# Side-chain replacements in a minibinder against an HD domain protein

The target is an HD domain-containing protein from Bacillota.

Target sequence: MRTKADRIKAFRNIVGKMIPDGMYRRMLQDDYFEAPASATHHGNFPGGLYDHSEMVALTLVSMTKRMELKWDRPESPYIIGFLHDYCKVDQYTQNEQGEYVYNGETLLRGHGDKSAILLLKEMRLTDEELICIRYHMGAYEGSEMWNNLGTAIKKYPNVLWTHTADMYASHILGF

Starting binder sequence: MKVIDDFKEQLEEIKKEKDIKKAFRLFRKALIETANKIGELNEKDKRRGPWMLSVLLFKMFHYLLIVEAQ

Folding the sequences together gives this model.
């Protein structure tokens, strides 16, 4: 199992300066590199959020290379992949038995919207990156967003590749 | 749904391509064409269309990676 230090080293090696220092400091403050990705499913362990997010980023990079996907900037698949699930940094807490449970004290709720809000406090995002992060849940978005999802996909087809990478990482790769 | 059925047919034709690099490019092009049509779906299909696409996409990407590795 990778340690926190191993995940941080991997992150810095992969992203280099694509992530601004202010955002990196916020990731450390929020314990991004130790957070779980879920309470009961894939990534329900310390560092599961990072491990999932790394795999999504690497899958998007693989898709970009193989299919020659066009992004508004070359950093986009890295930024989107590593940070799309940032909403999860405070979503779970541990009970007295050490089990992950939902954190009932959070004030921001949601997935794509919450991730976008948290990220925009510390870094710039292109419109494409923002929309890919906002709609990364794809078909699991609430019904009030389904009209907007179709419009987002038409304008930014990479929304579908982002969602696909997320599904591939979790369902095929087990992260 | 015709847009999804047409996309499925395109994917089956892409599976016949022997040049894996060309197959990946054809896959991208098929999705872009289909994505343009998804935004024009009626109210009943607006949820189902993107969901059905995402399932097809990750399965096709996995398939092409397996073919590439052979």
């Amino acid at each position: 199992m990778r340690t926190k230090a191993d995940r941080i080293k991997a992150f810095r090696n992969i992203v280099g300066k694509m992530i601004p220092d202010g955002m990196y400091r916020r990731m450390l403050q929020d314990d991004y590199f130790e957070a779980p990705a879920s309470a009961t499913h894939h990534g329900n362990f310390p560092g599961g959020l990072y491990d999932h997010s790394e795999m999504v980023a690497l899958t998007l990079v693989s898709m970009t290379k193989r299919m020659e996907l066009k992004w508004d900037r070359p950093e986009s698949p890295y930024i989107i992949g590593f940070l799309h699930d940032y909403c999860k940094v405070d979503q779970y807490t541990q009970n007295e038995q050490g089990e992950y449970v939902y954190n009932g004290e959070t004030l921001l709720r949601g997935h794509g919207d919450k991730s976008a809000i948290l990220l925009l406090k510390e870094m710039r995002l292109t419109d494409e990156e923002l929309i890919c992060i906002r709609y990364h849940m794809g078909a699991y978005e609430g019904s009030e967003m389904w009209n907007n999802l179709g419009t987002a996909i038409k304008k930014y087809p990479n929304v579908l590749w982002t969602h696909t990478a997320d599904m591939y990482a979790s369902h095929i790769l087990g992260f | 749904m015709k847009v999804i059925d047409d996309f499925k047919e395109q994917l089956e034709e892409i599976k016949k391509e022997k040049d894996i690099k060309k197959a990946f490019r054809l896959f991208r092009k098929a999705l872009i064409e289909t994505a343009n049509k998804i935004g024009e779906l009626n109210e009943k299909d607006k949820r189902r269309g993107p969901w059905m696409l995402s399932v097809l996409l990750f399965k096709m990407f996995h398939y092409l990676l397996i073919v590439e590795a052979q």

Nothing here is measured in a lab: every structure and every outcome is a computer prediction.

1. The first mutant carries W51R, in the binder's third helix, where the tryptophan rests against target A139. With this replacement, we see tighter predicted binding. The arginine still meets A139, and binder P50 now touches it too, while binder L57 loses target L160. A flexible, polar side chain may suit this target loop better than a bulky ring. W51R is carried forward.

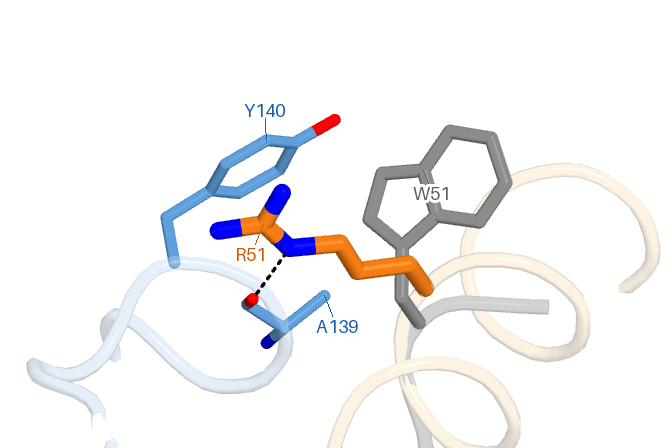
W51R beside target A139 and Y140, with the old side chain in gray, the new one in orange and target residues in blue. Only one of the repeated predictions is pictured each time, with dashes for its possible hydrogen bonds; the discussion ignores those that don't recur across predictions.

2. E43S, L53F and F61A come together in the third helix. E43 and L53 have no steady partners, while F61 lies against target M63, M67 and Y168. This mutant is predicted to bind far less tightly than the best design so far, and it cannot be placed reliably on the target. Removing a ring from a hydrophobic patch is a plausible cause, though the three replacements are not separated.

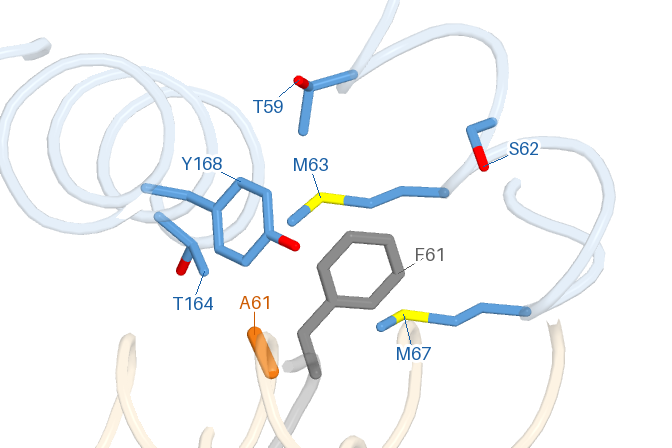
F61A, with target residues including M63, M67 and Y168.

3. E68Q changes a glutamate near the binder's C-terminus that forms a salt bridge with target R66. We'd expect binding to be weaker than that of the best design so far. The glutamine makes a hydrogen bond to R66, but a neutral amide probably cannot make up for the attraction between opposite charges.

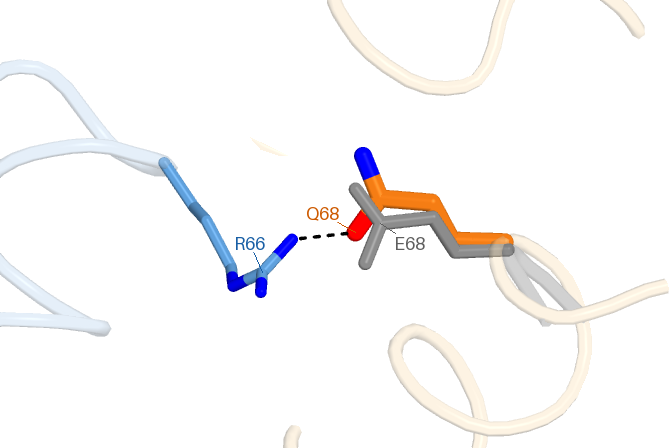
Binder E68Q next to target R66.

4. F27K replaces a second-helix phenylalanine that sits against target M67 and W161. If we introduce it, predicted binding is much looser, and no dependable bound structure emerges. The likely trouble is that lysine removes an aromatic surface and brings a charge between two hydrophobic side chains.

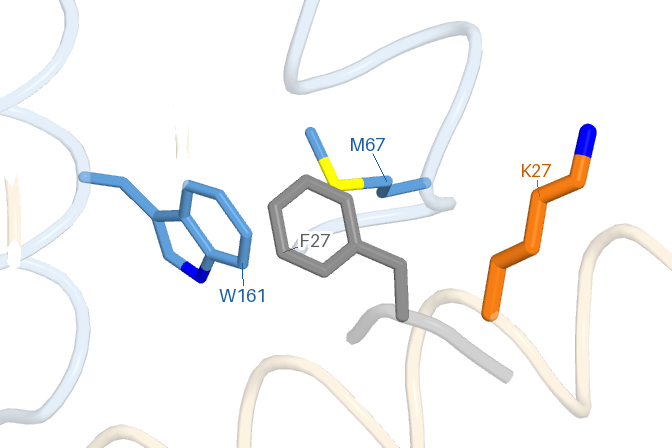
F27K laid onto the earlier design's pose, beside target M67 and W161.

5. The next mutant combines R28H, E43S and P50F. In the second helix, R28 touches target M67 and L69 and hydrogen-bonds to the M67 backbone; in the third, E43 has no steady partner and P50 touches target A139. The mutant is modelled to bind more tightly than the best design so far. H28 keeps the arginine's contacts and adds target W161, S43 hydrogen-bonds to target N147, and F50 covers target L149, G150 and I153. Binder K46 and R47 gain hydrogen bonds to the target backbone, while binder R25 loses a salt bridge to target E68. The added hydrophobic packing and polar contacts may both help, but no replacement can take sole credit. All three are kept.

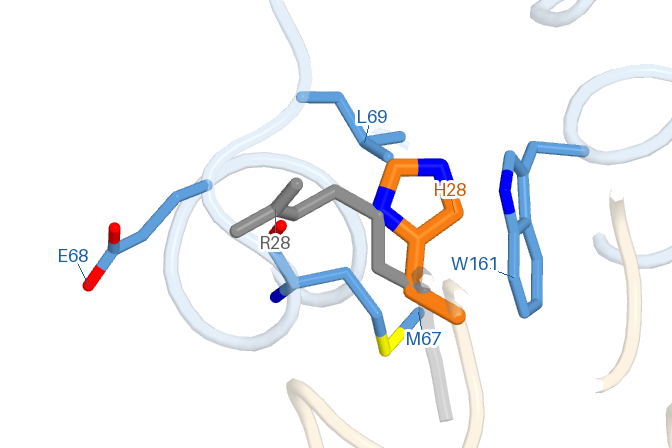
R28H among target M67, E68, L69 and W161.

6. H28R restores arginine where the histidine touches target M67, L69 and W161. We'd expect binding on par with the best design so far. The arginine reaches the same residues and keeps the hydrogen bond to the M67 backbone, which suggests that the previous gain comes mainly from E43S, P50F or both. H28 stays.

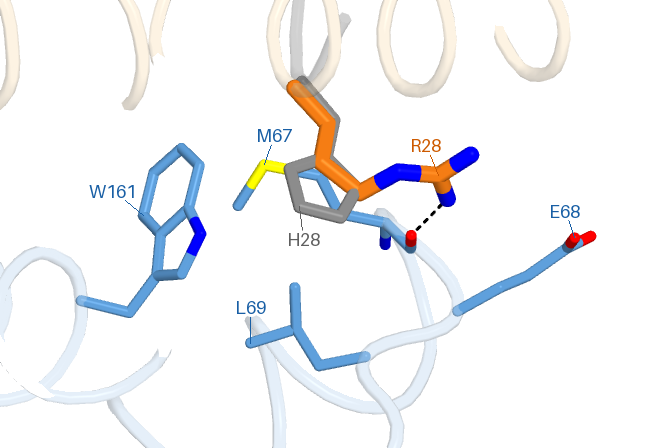
H28R among target M67, E68, L69 and W161.

7. H28F, E40L and E68P alter the histidine beside target M67, L69 and W161, a second-helix glutamate that grazes target K154, and the glutamate paired with target R66. With all three, we see far looser predicted binding. The binder's placement is too uncertain to read contacts from. Proline cannot form the salt bridge and may distort the end of the helix, but the other replacements could contribute.

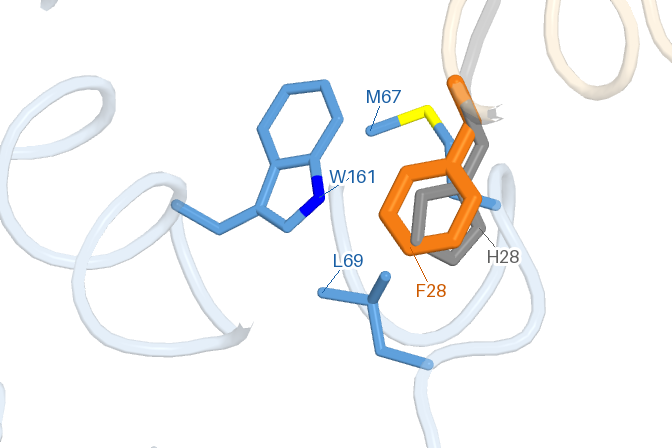
H28F laid onto the earlier design's pose, near target M67, L69 and W161.

8. R47F replaces a third-helix arginine that leans on target W146 and hydrogen-bonds to the backbone of target A139 and E141. This mutant is predicted to bind much less tightly than the best design so far. The phenylalanine still meets W146 but cannot make those bonds. Nearby, binder K46 loses its bond to the target N147 backbone, F50 loses target L149, and R51 loses target Y140. This wider loosening may matter more than the arginine's own bonds, which also vanish in mutant 6 at no apparent cost.

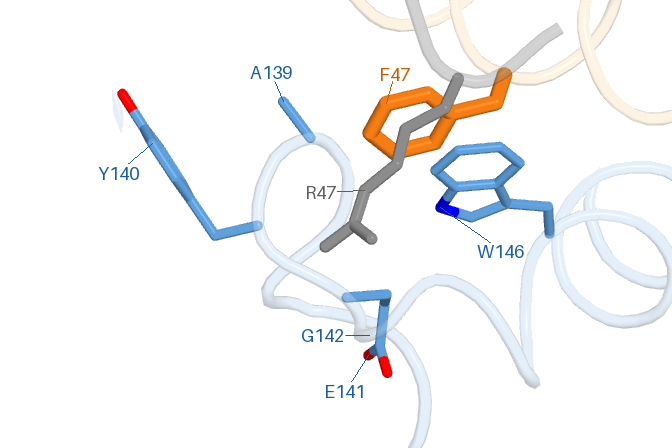
R47F beside target W146 and the stretch from A139 to G142.

9. H62N changes a third-helix histidine that touches target Y168 and I172 and hydrogen-bonds to the tyrosine. We'd expect binding to match that of the best design so far. Asparagine preserves these interactions, so a small polar side chain seems sufficient. The design keeps H62.

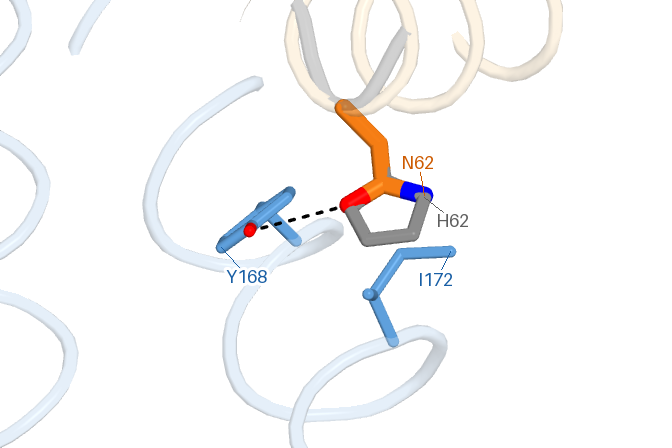
H62N with target Y168 and I172.

10. L53Q replaces a third-helix leucine that now lies against target L160. If we introduce it, predicted binding holds steady. The glutamine only brushes L160, while binder I32 and A35 pick up target P157 and I153. The leucine's contact is probably minor or easily compensated, and the replacement is not kept.

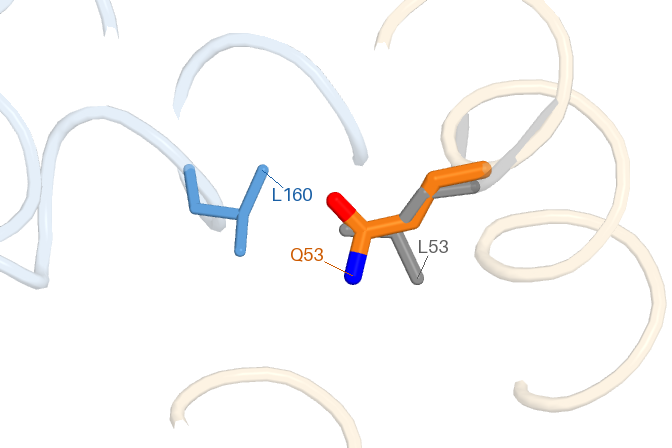
L53Q near target L160.

11. R47Y, F50M and F58L all fall in the third helix. R47 meets target W146 and the nearby backbone, F50 covers target L149, G150 and I153, and F58 touches target M167, Y168, H171 and I172. The mutant is computed to bind far less tightly than the best design so far. Y47 keeps W146 without the backbone bonds, M50 trades target G150 for G138 and L160, and L58 loses H171. Binder K46 and R51 lose the same contacts as with R47F, so an aromatic residue at 47 is a suspect, though it is not isolated here.

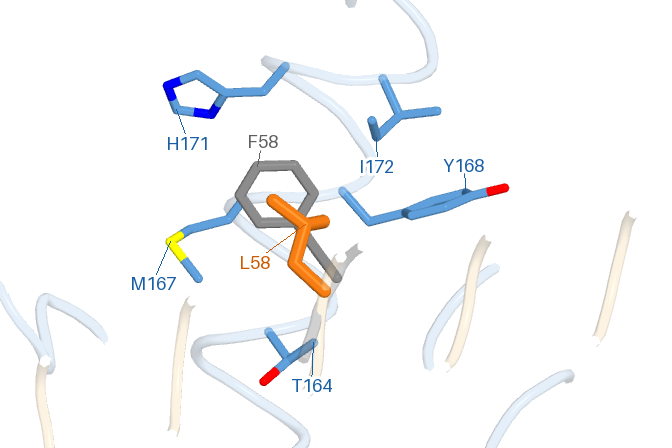
F58L, with target residues including M167, Y168, H171 and I172.

12. L65W enlarges a leucine that rests on target R66, late in the binder's third helix. We'd expect weaker binding than for the best design so far. The tryptophan meets target Y168 instead, and binder F61 exchanges target S62 for R66. The big ring may fit poorly here and disturb its neighbor's packing.

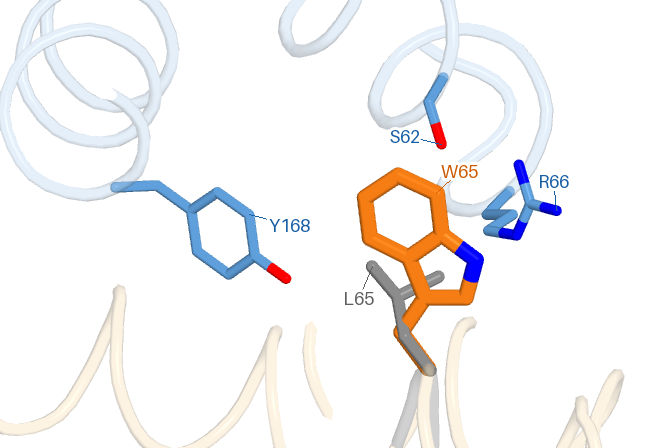
L65W among target S62, R66 and Y168.

13. L31A trims a second-helix leucine that touches target L160 and W161. With this replacement, we see tighter predicted binding. The alanine keeps only W161, but binder I32 now reaches target P157 and L160, and binder A35 reaches target I153. A smaller side chain probably lets the helix settle closer to the target. Binder R47 also gives up its bonds to the target backbone. L31A is carried forward.

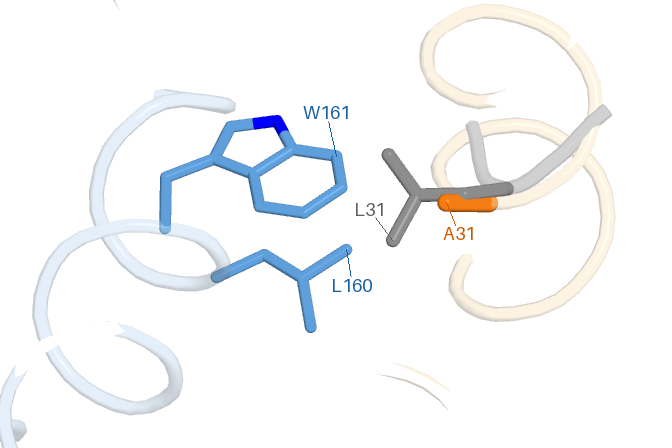
L31A beside target L160 and W161.

14. F50W, R51I and H62N come next. F50 covers target L149, G150 and I153, R51 touches target A139 and Y140 and hydrogen-bonds to the A139 backbone, and H62 meets target Y168 and I172. This mutant is predicted to bind about as tightly as the best design so far. W50 adds target A139 and W146, including a hydrogen bond to the W146 backbone, while I51 keeps only Y140 and N62 preserves the histidine's contacts. Gains at 50 may offset losses at 51. None of the three is kept.

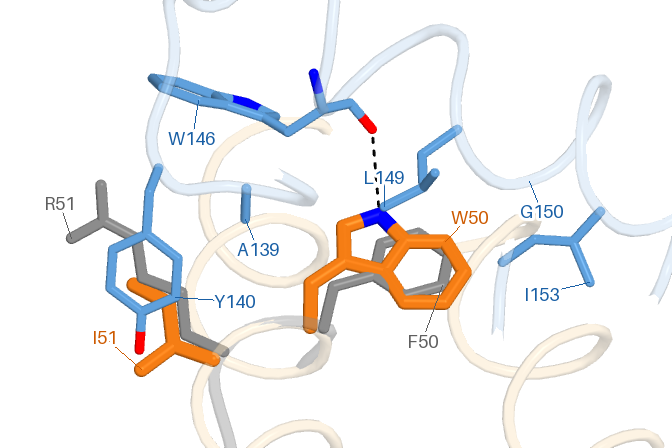
F50W and R51I with target A139, Y140, W146, L149, G150 and I153.

15. F58V shrinks the phenylalanine lying against target M167, Y168, H171 and I172. We'd expect binding on par with the best design so far. Valine loses H171 but holds the others, suggesting that this position needs hydrophobic contact more than it needs a ring. F58 stays.

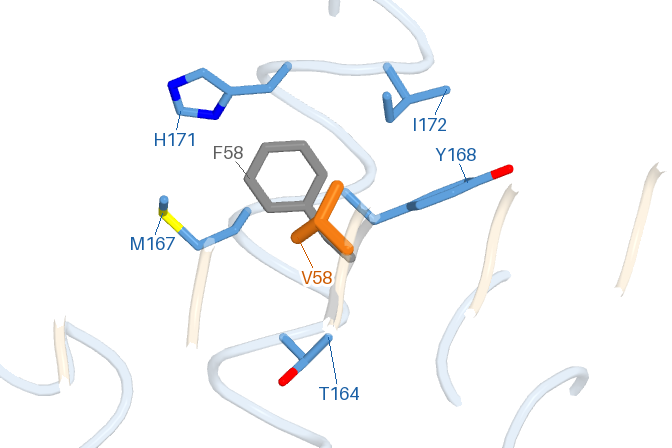
F58V, with target residues including M167, Y168, H171 and I172.

16. E40A removes a second-helix glutamate that only skims target K154. If we introduce it, predicted binding is essentially unchanged. The alanine has no lasting contact with the target, so the glancing encounter between charges probably adds little. The replacement is not carried forward.

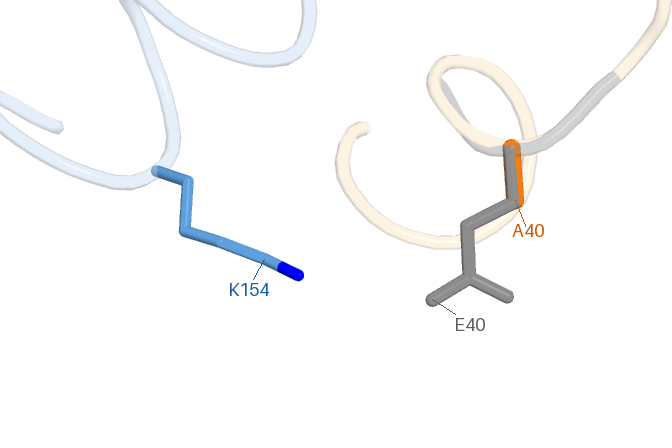
E40A near target K154.

17. R47F, H62N and L65N are combined in the third helix. R47 now touches only target W146, H62 meets target Y168 and I172, and L65 rests on target R66. The mutant is modelled to bind about as tightly as the best design so far. F47 keeps W146, N62 keeps its packing but loses the hydrogen bond to Y168, and N65 leaves R66 to bond with that tyrosine. The contrast with mutant 8 may arise because L31A has changed how the binder sits, or because the accompanying replacements compensate. None is kept.

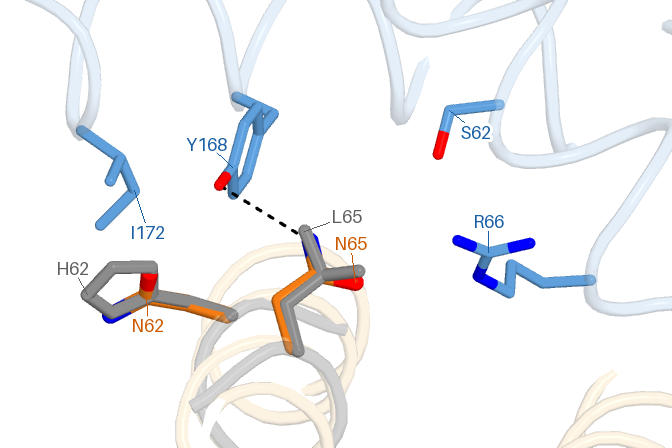
H62N and L65N with target S62, R66, Y168 and I172.

The best design overall is mutant 13, which carries R28H, L31A, E43S, P50F and W51R. It is predicted to bind far more tightly than the starting binder, and its interface is modelled with confidence.

Final sequence: MKVIDDFKEQLEEIKKEKDIKKAFRLFHKAAIETANKIGELNSKDKRRGFRMLSVLLFKMFHYLLIVEAQ

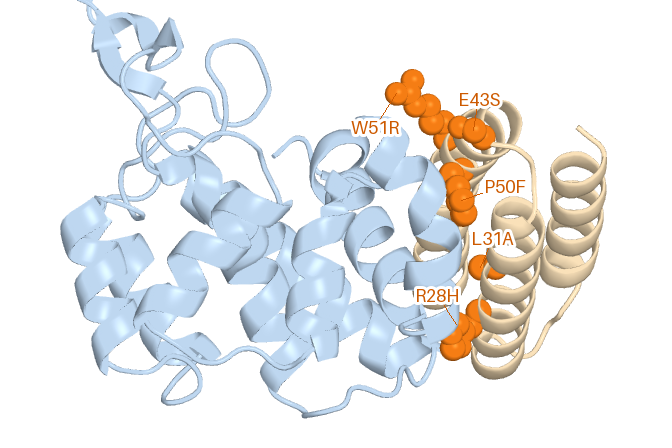
The whole final complex, with the target in pale blue, the binder in pale orange and side chains that differ from the start as orange spheres.

What does this target want from a binder? The predictions favor a hydrophobic face built from the second and third helices. Binder F27 lies against target M67 and W161, binder L57 against target L160, W161 and T164, and binder F61 against target M63, M67 and Y168. Position 58 accepts phenylalanine or valine. At 31, alanine is favored over leucine, apparently because it lets neighboring residues reach the target.

Around that core, the predictions favor glutamate at binder position 68 to pair with target R66, and arginine over tryptophan at 51. Serine at 43 and phenylalanine at 50 are favored in combination, one hydrogen-bonding to target W146 and N147, the other covering target L149, G150 and I153. There is room for histidine or arginine at 28 and histidine or asparagine at 62, while alanine at 40 and glutamine at 53 make little difference.

The predictions argue against lysine at 27, tryptophan at 65 and losing the charge at 68. Alanine at 61 and proline at 68 also look risky, though each appears only alongside other replacements. At 47, arginine is the safer choice, since an aromatic ring there is tolerated in one setting but accompanies a large predicted loss in the others.